The surface this binder covers is an exposed strand edge, a neighboring helix bearing both greasy and positively charged side chains, and a loop near the start of the chain. It belongs to phosphoenolpyruvate-protein phosphotransferase from Negativibacillus massiliensis, possibly just one domain of the enzyme. The binder is a 94-residue miniprotein.

Target sequence: MKKELTEEGIAFREDVELGVMIETPAAVMVSRELAKEVDFFSVGTNDLTQYTLAIDRQNQQLDAFYDSHHPAVLEMIRMAAANAHAEGKWIGICGELAADLSLTETFLEMKIDELSVAPGMVLPLRKRIREVR

Starting binder: GAPPEYLILELMLRNGELVAYDDDGRPLGAIRLADVDEDEDDEEEDERLIRQAMRRFREFRRRNPEFVGSQFALRFDDDGNLVLRVRLERRRRR

In silico complex, binder last:
Amino acid sequence: MKKELTEEGIAFREDVELGVMIETPAAVMVSRELAKEVDFFSVGTNDLTQYTLAIDRQNQQLDAFYDSHHPAVLEMIRMAAANAHAEGKWIGICGELAADLSLTETFLEMKIDELSVAPGMVLPLRKRIREVR
Amino acid sequence: GAPPEYLILELMLRNGELVAYDDDGRPLGAIRLADVDEDEDDEEEDERLIRQAMRRFREFRRRNPEFVGSQFALRFDDDGNLVLRVRLERRRRR
Repeated sequence: MKKELTEEGIAFREDVELGVMIETPAAVMVSRELAKEVDFFSVGTNDLTQYTLAIDRQNQQLDAFYDSHHPAVLEMIRMAAANAHAEGKWIGICGELAADLSLTETFLEMKIDELSVAPGMVLPLRKRIREVR
Repeated sequence: GAPPEYLILELMLRNGELVAYDDDGRPLGAIRLADVDEDEDDEEEDERLIRQAMRRFREFRRRNPEFVGSQFALRFDDDGNLVLRVRLERRRRR
């Protein structure tokens, strides 16, 4: 299989970075310690949104999981980013928030290193990033 | 260690080519795209090259069905350049 990739002119590394998914408020709260053990974080924003808002569900509307701009979720992401960078590690975001172009500027201000999106969002996201920078 | 389950390619436009780099910045190989259109601005040129790269990767996945997932990401490299990263997820076929 690696030979097939090489024969097509695509080379790859056998070494891979070790990462951890940050998907819960608990993972965010211990993320400084997690950063010491991995090379990067990937924030699973769909699950993080669900768990963050479910913890505060009694004080929020039941449809709060549609509010991807909720301040608590954004602060959790900012905290994970700060903790990764404090240990010299990088951070990416995946899930529906990564492709939400209204949040692109906010994520760049947080110094998010990578935004993982569906193929159809690559060019729109690239355009938005270039507009903000 | 265990064999890696992921193949990570980091592609960067350079003279009309997408070049894969390892973590040390060493080029791993190049995927040639169509010639650069000198009459287009850089943004339109980049978009065309990215579309071609994505078509090439779709064809590659079709010929290699053990790759069941791929994630496309836009990432900033150490120089602040925006690069397209493709992460291929492999599943064992048997």

All structures and binding effects here are predictions from computer-built interfaces, not measurements. Each step makes one or two swaps in the reference, meaning the best binder so far.

Step 1. Is Leu82 to Tyr predicted to increase binding, decrease it, or leave it unchanged?

Result: Decreased. Leu82, on the binder's fifth strand, nestles against the target's Arg126 and Ile129. The tyrosine variant cannot be placed reliably, so its contacts are unknown, though a bulky ring may fit poorly here.

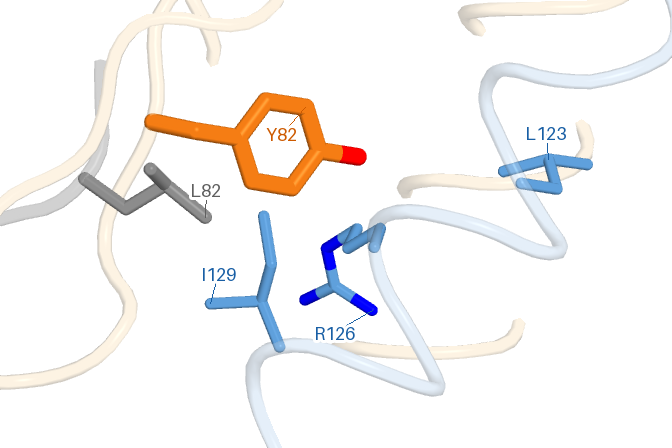
Leu82 to Tyr near target Leu123, Arg126 and Ile129, with the old side chain gray, the new one orange and target residues blue. Each close-up shows one of several predicted models, with close polar atoms joined by dashes; the text counts only contacts that most of the models share.

Step 2. Would you expect Asp23 to Glu with Phe72 to Tyr to help the binder engage?

Result: Yes, they should help. The binder repositions, and loop residue 23 gives up a salt bridge to the target's Arg13 but escapes the like charge of its Glu17. On the fourth strand, Tyr72 keeps phenylalanine's backbone hydrogen bond to target Val117 and its packing against Pro119 and Val122. Neither swap can claim the credit alone, and both enter the reference.

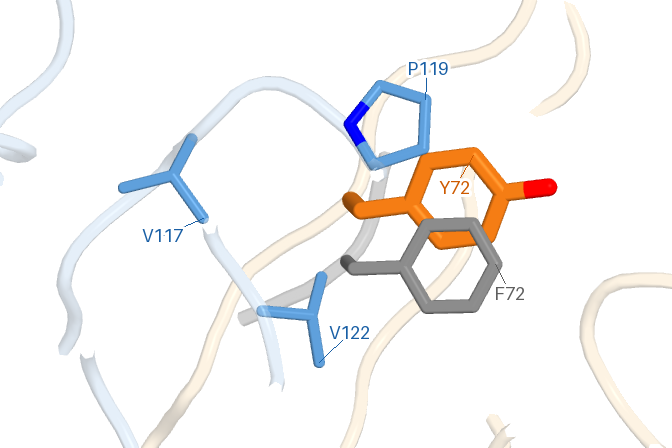
Phe72 to Tyr beside target Val117, Pro119 and Val122.

Step 3. Is the Asp42 to Pro variant predicted to bind better than the reference, worse, or the same?

Result: Far better. Asp42, in the first helix, has no lasting contact, whereas Pro42's backbone hydrogen-bonds to the target's Arg130. As the binder resettles, its Asp46 gains a salt bridge to that arginine and its Gly25 a backbone hydrogen bond to target Arg13, though two packing contacts lapse. Proline's rigid ring may hold the helix in a useful shape. This becomes the reference.

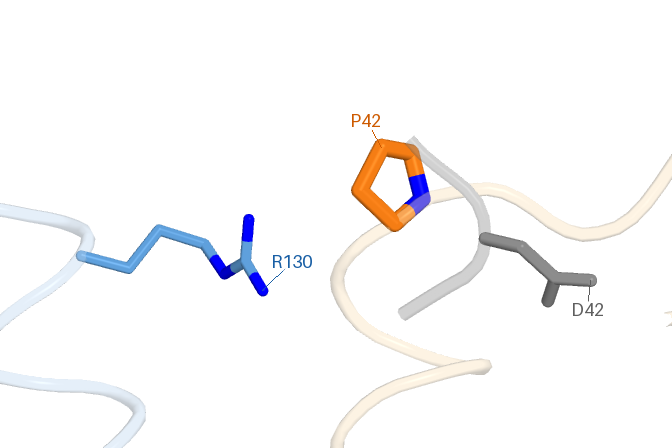
Asp42 to Pro beside target Arg130.

Step 4. How do Glu43 to Asn and Asp77 to Glu change predicted binding?

Result: It decreases sharply. In the first helix, Asn43 still leans on the target's Arg130 and adds a hydrogen bond to its Arg126. Residue 77, on the fourth strand, makes no stable contact either way. The binder moves, losing the Gly25 bond, and either swap could be responsible.

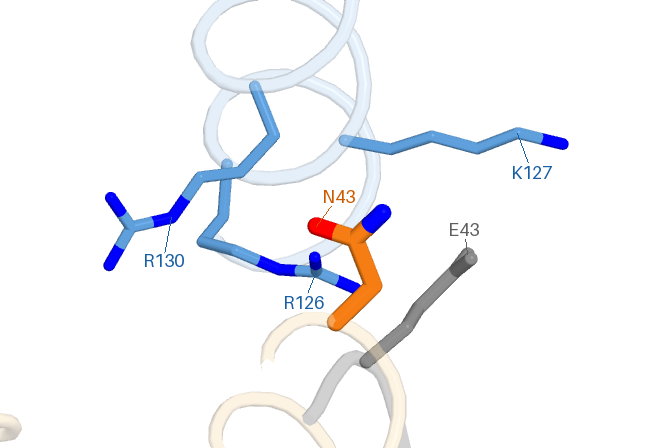
Glu43 to Asn near target Arg126, Lys127 and Arg130.

Step 5. Should Glu43 to Asn with Glu66 to Val help engagement?

Result: No, they should hinder it badly. Residue 43 stays against target Arg130, loop residue 66 stays clear of the target, and the binder shifts. Both swaps remove negative charge, but the contacts offer no clear explanation.

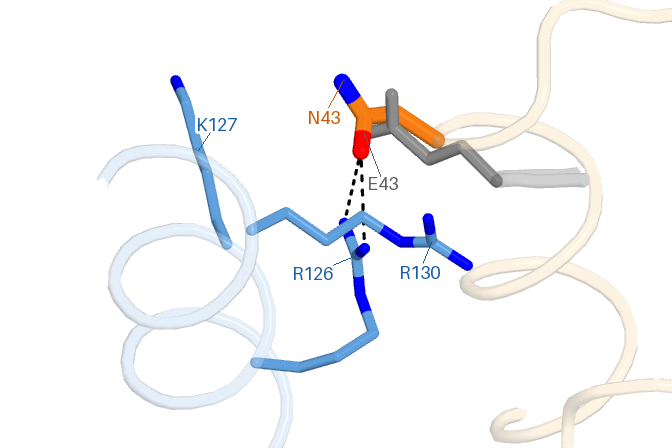
Glu43 to Asn with target Arg126, Lys127 and Arg130.

Step 6. Is Tyr6 to Phe with Glu43 to Asn predicted to be better, worse, or the same?

Result: Worse. Neither ring at position 6, on the first strand, engages the target. Asn43 hydrogen-bonds to target Arg126 and Arg130, but a neutral amide may be a poor substitute for an acid beside two arginines.

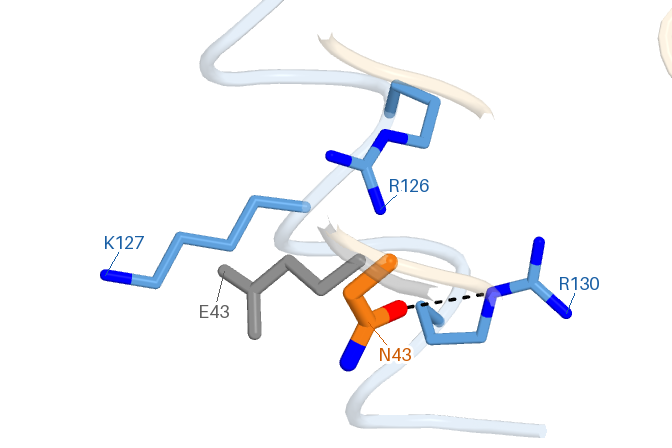
Glu43 to Asn alongside target Arg126, Lys127 and Arg130.

Step 7. What does Asp77 to Glu alone do to predicted binding?

Result: It decreases greatly. Neither acid holds on to the target, yet one extra methylene moves the binder. Its Gly25, Pro27 and Phe76 lose contacts with target Arg13, Phe12 and Arg133, respectively, while others form. The cause is unclear, but this swap could account for step 4 by itself.

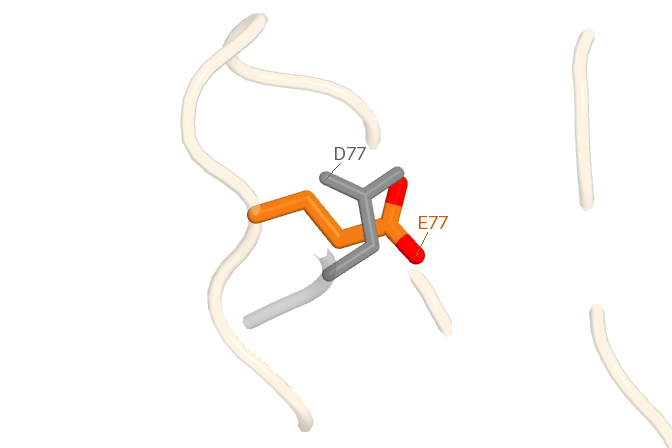
Asp77 to Glu, with the old binder laid onto the new pose.

Step 8. Would you expect Tyr6 to Phe alone to help?

Result: No, engagement seems unaffected. Position 6 remains uninvolved, and the binder's Phe76 slips off target Arg133 at little apparent cost. That points to Asn43 as the liability in step 6.

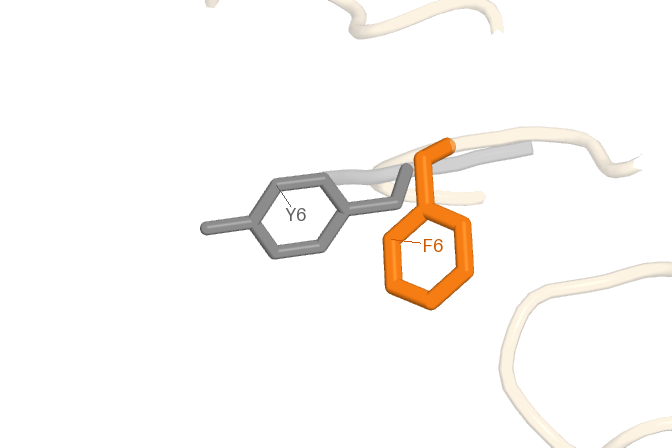
Tyr6 to Phe, with no target residue close enough to draw.

Step 9. How does Glu43 to Asn with Glu44 to Gln compare with the reference?

Result: Far worse, by prediction. Asn43 hydrogen-bonds to target Arg126 and Arg130, its helix neighbor 44 has no regular partner before or after, and the binder shifts. Losing two acids may weaken attraction to this basic patch. Every variant carrying Asn43 has fallen behind, although it is never tested alone.

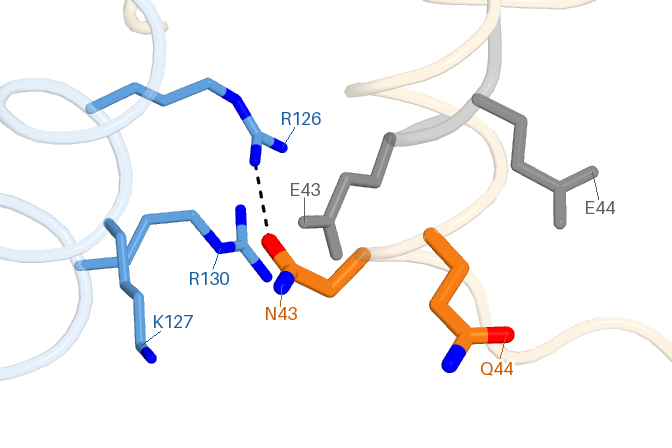
Glu43 to Asn and Glu44 to Gln near target Arg126, Lys127 and Arg130.

Step 10. Does Ser70 to Arg raise predicted binding, lower it, or leave it alone?

Result: It lowers it greatly. Neither side chain at this fourth-strand position settles on the target. The binder moves and its Phe76 stops packing against target Asp113, but that hardly explains so large a drop.

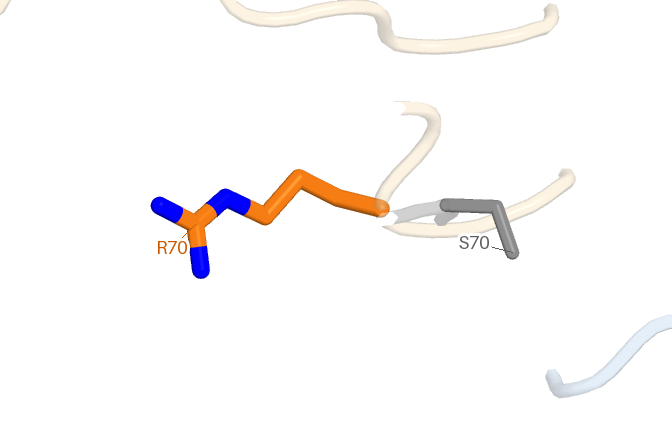
Ser70 to Arg, with no target residue close enough to draw.

Step 11. Would you expect Glu10 to Arg with Glu23 to Asp to help?

Result: No, they should hinder engagement severely. Glu10, on the first strand, forms a salt bridge with target Arg13, which Arg10 cannot. Residue 23 trades a glancing touch on target Val16 for one on Arg13. The binder shifts, and its Gly25 and Pro27 lose their hold on the target loop. Charge reversal is a plausible culprit, though not isolated here.

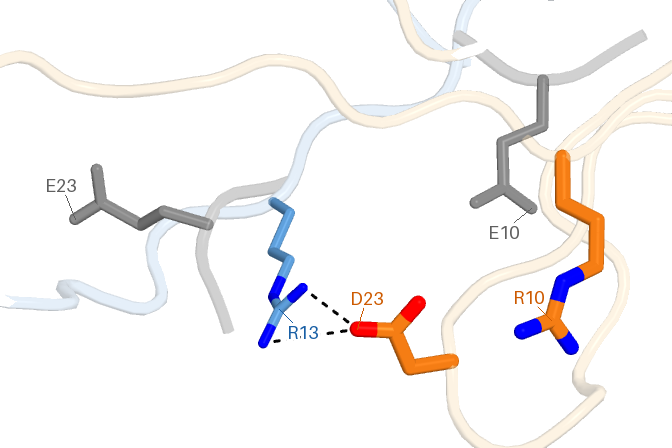
Glu10 to Arg and Glu23 to Asp near target Arg13, with the old binder laid onto the new pose.

Step 12. Is Val83 to Asn predicted to be better, worse, or the same?

Result: About the same. This fifth-strand position lacks a target partner in both forms. The binder's Glu43 stops packing on target Arg130 and its Arg85 loses a salt bridge to target Glu114, so those contacts seem dispensable. The reference stays.

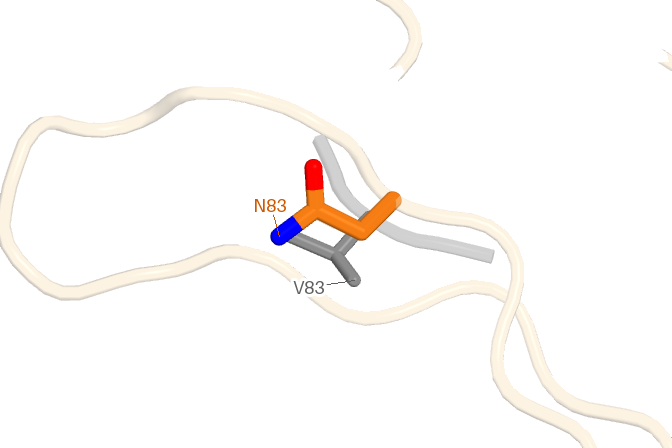
Val83 to Asn, with no target residue close enough to draw.

Step 13. What effect does Arg92 to Pro have on predicted binding?

Result: It is essentially unchanged. Residue 92 lies in the binder's tail and makes no lasting contact as either residue, which probably explains the tolerance.

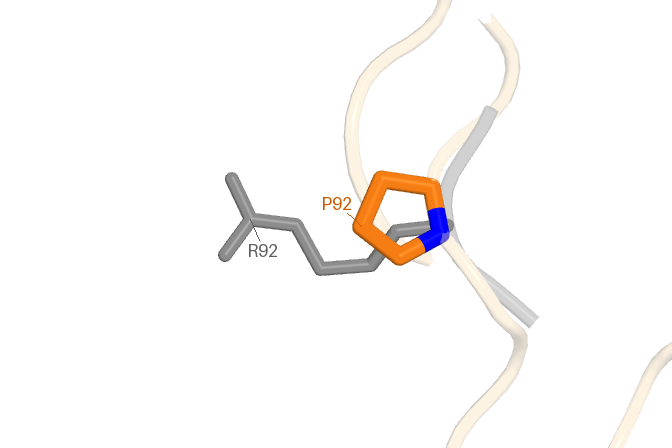
Arg92 to Pro, with no target residue close enough to draw.

Step 14. Should Pro42 to Ala help the binder engage?

Result: No, it should hinder it badly. The backbone bond to target Arg130 disappears, the binder moves, and its Gly25 and Pro27 release the target loop. Alanine is uncharged too, so step 3's gain seems to come from proline's shape rather than simply from removing an acid.

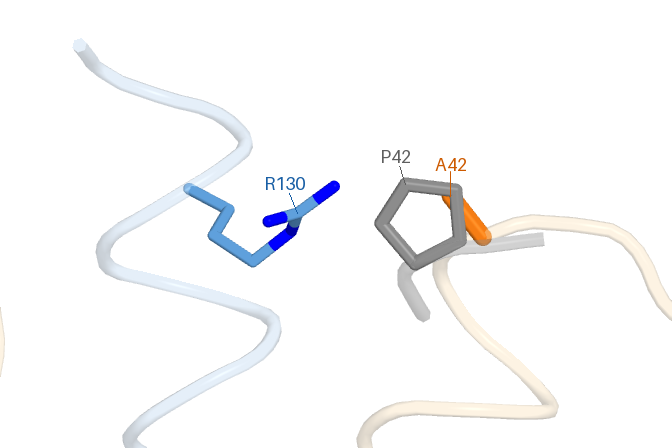
Pro42 to Ala beside target Arg130.

Step 15. Is Arg75 to His predicted to be better, worse, or the same?

Result: Far worse. Both fourth-strand side chains rest on target Trp90 and Glu114, but the salt bridge to Glu114 becomes a hydrogen bond. The shifted binder also loses its Gly25 and Pro27 contacts and its Asp46 bridge to target Arg130. A shorter, mostly neutral ring may suit this spot poorly.

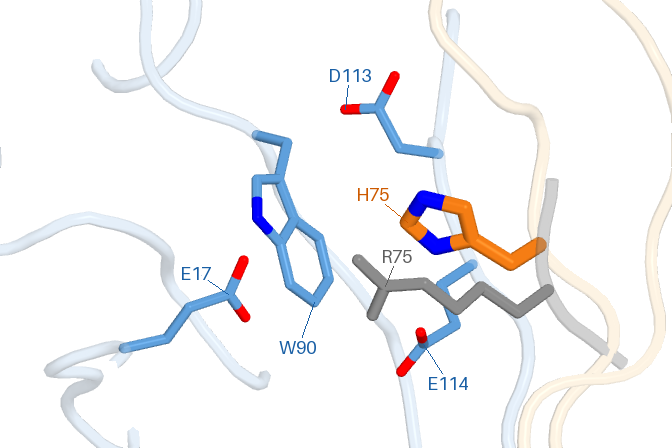
Arg75 to His near target Glu17, Trp90, Asp113 and Glu114.

Step 16. Does Leu84 to Phe increase predicted binding, decrease it, or leave it unchanged?

Result: It decreases it sharply. Both fifth-strand side chains meet target Val122, but the larger ring may nudge the binder aside. Binder Glu43 gains salt bridges to target Arg126 and Arg130, while binder Gly25, Asp46 and Ile50 each lose a contact.

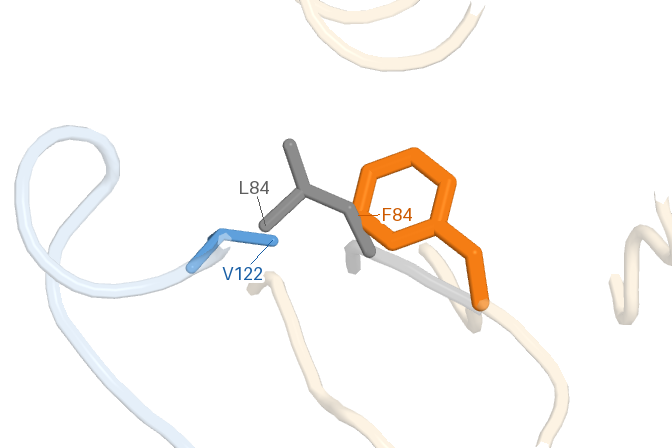
Leu84 to Phe beside target Val122.

Step 17. Would you expect Pro27 to Val with Arg75 to Lys to help?

Result: No, engagement seems unaffected. Loop residue 27 trades target Ile10 and Phe12 for Ala11 and Arg13. Lys75 keeps the packing on target Trp90 and Glu114 without the salt bridge. Unless the swaps offset each other, losing that bridge is unlikely to explain histidine's result alone. Neither is kept.

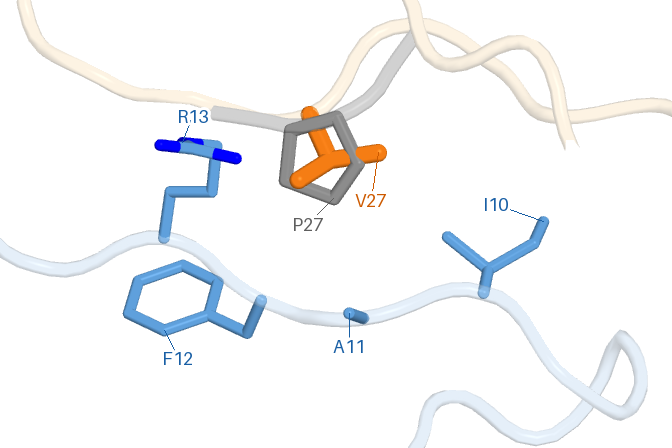
Pro27 to Val beside target Ile10, Ala11, Phe12 and Arg13.

Step 18. Is Glu10 to Trp predicted to be better, worse, or the same?

Result: Far worse. Tryptophan gives up the salt bridge to target Arg13 and finds no replacement. The binder shifts, its Gly25, Pro27 and Asp46 lose contacts, and its Glu5 approaches the like-charged target Glu14. Together with step 11, this suggests position 10 needs its acid.

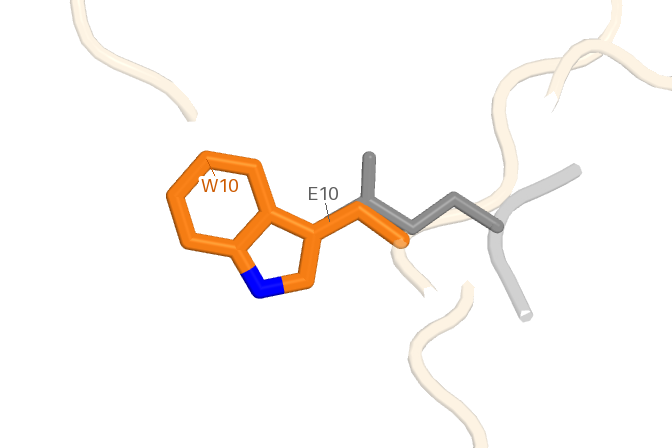
Glu10 to Trp, with the old binder laid onto the new pose.

The best design is the one from step 3, carrying Asp23 to Glu, Asp42 to Pro and Phe72 to Tyr. It has a confidently modelled interface and is predicted to bind far better than the start.

Final binder: GAPPEYLILELMLRNGELVAYDEDGRPLGAIRLADVDEDEDPEEEDERLIRQAMRRFREFRRRNPEFVGSQYALRFDDDGNLVLRVRLERRRRR

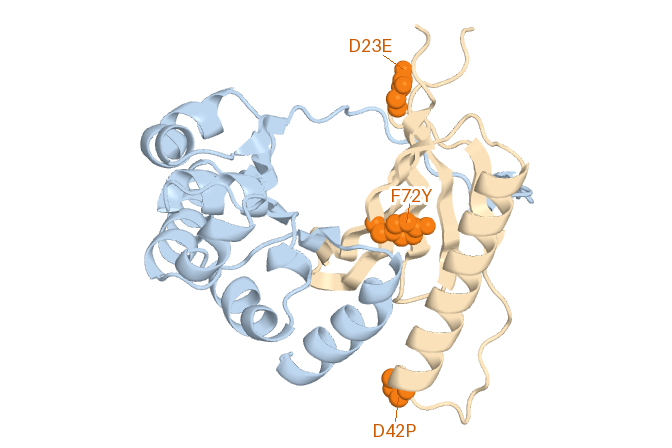
The final complex, with the target pale blue, the binder pale orange and the changed side chains as orange spheres.

The predictions favor a binder whose Tyr72, Leu74 and Phe76 pair their backbones with target Val117, Leu115 and Asp113 and lay their side chains on the neighboring helix. Binder Ile50 and Met54 extend that hydrophobic cover. Leucine beats the aromatic rings tried at binder positions 82 and 84, and a long, basic side chain suits position 75.

Facing the target's Arg126 and Arg130, they favor a rigid Pro42 with acids at 43 and 46. At the target's Arg13, they favor the binder's Glu10 salt bridge and Gly25 backbone bond, the latter lost in many of the steepest declines. The things to avoid are trading those acids for extra hydrogen bonds or bulk, and assuming that a position without contacts is free to change: Ser70 and Asp77 have no steady target partner, yet the swaps tried at both sharply reduce predicted binding.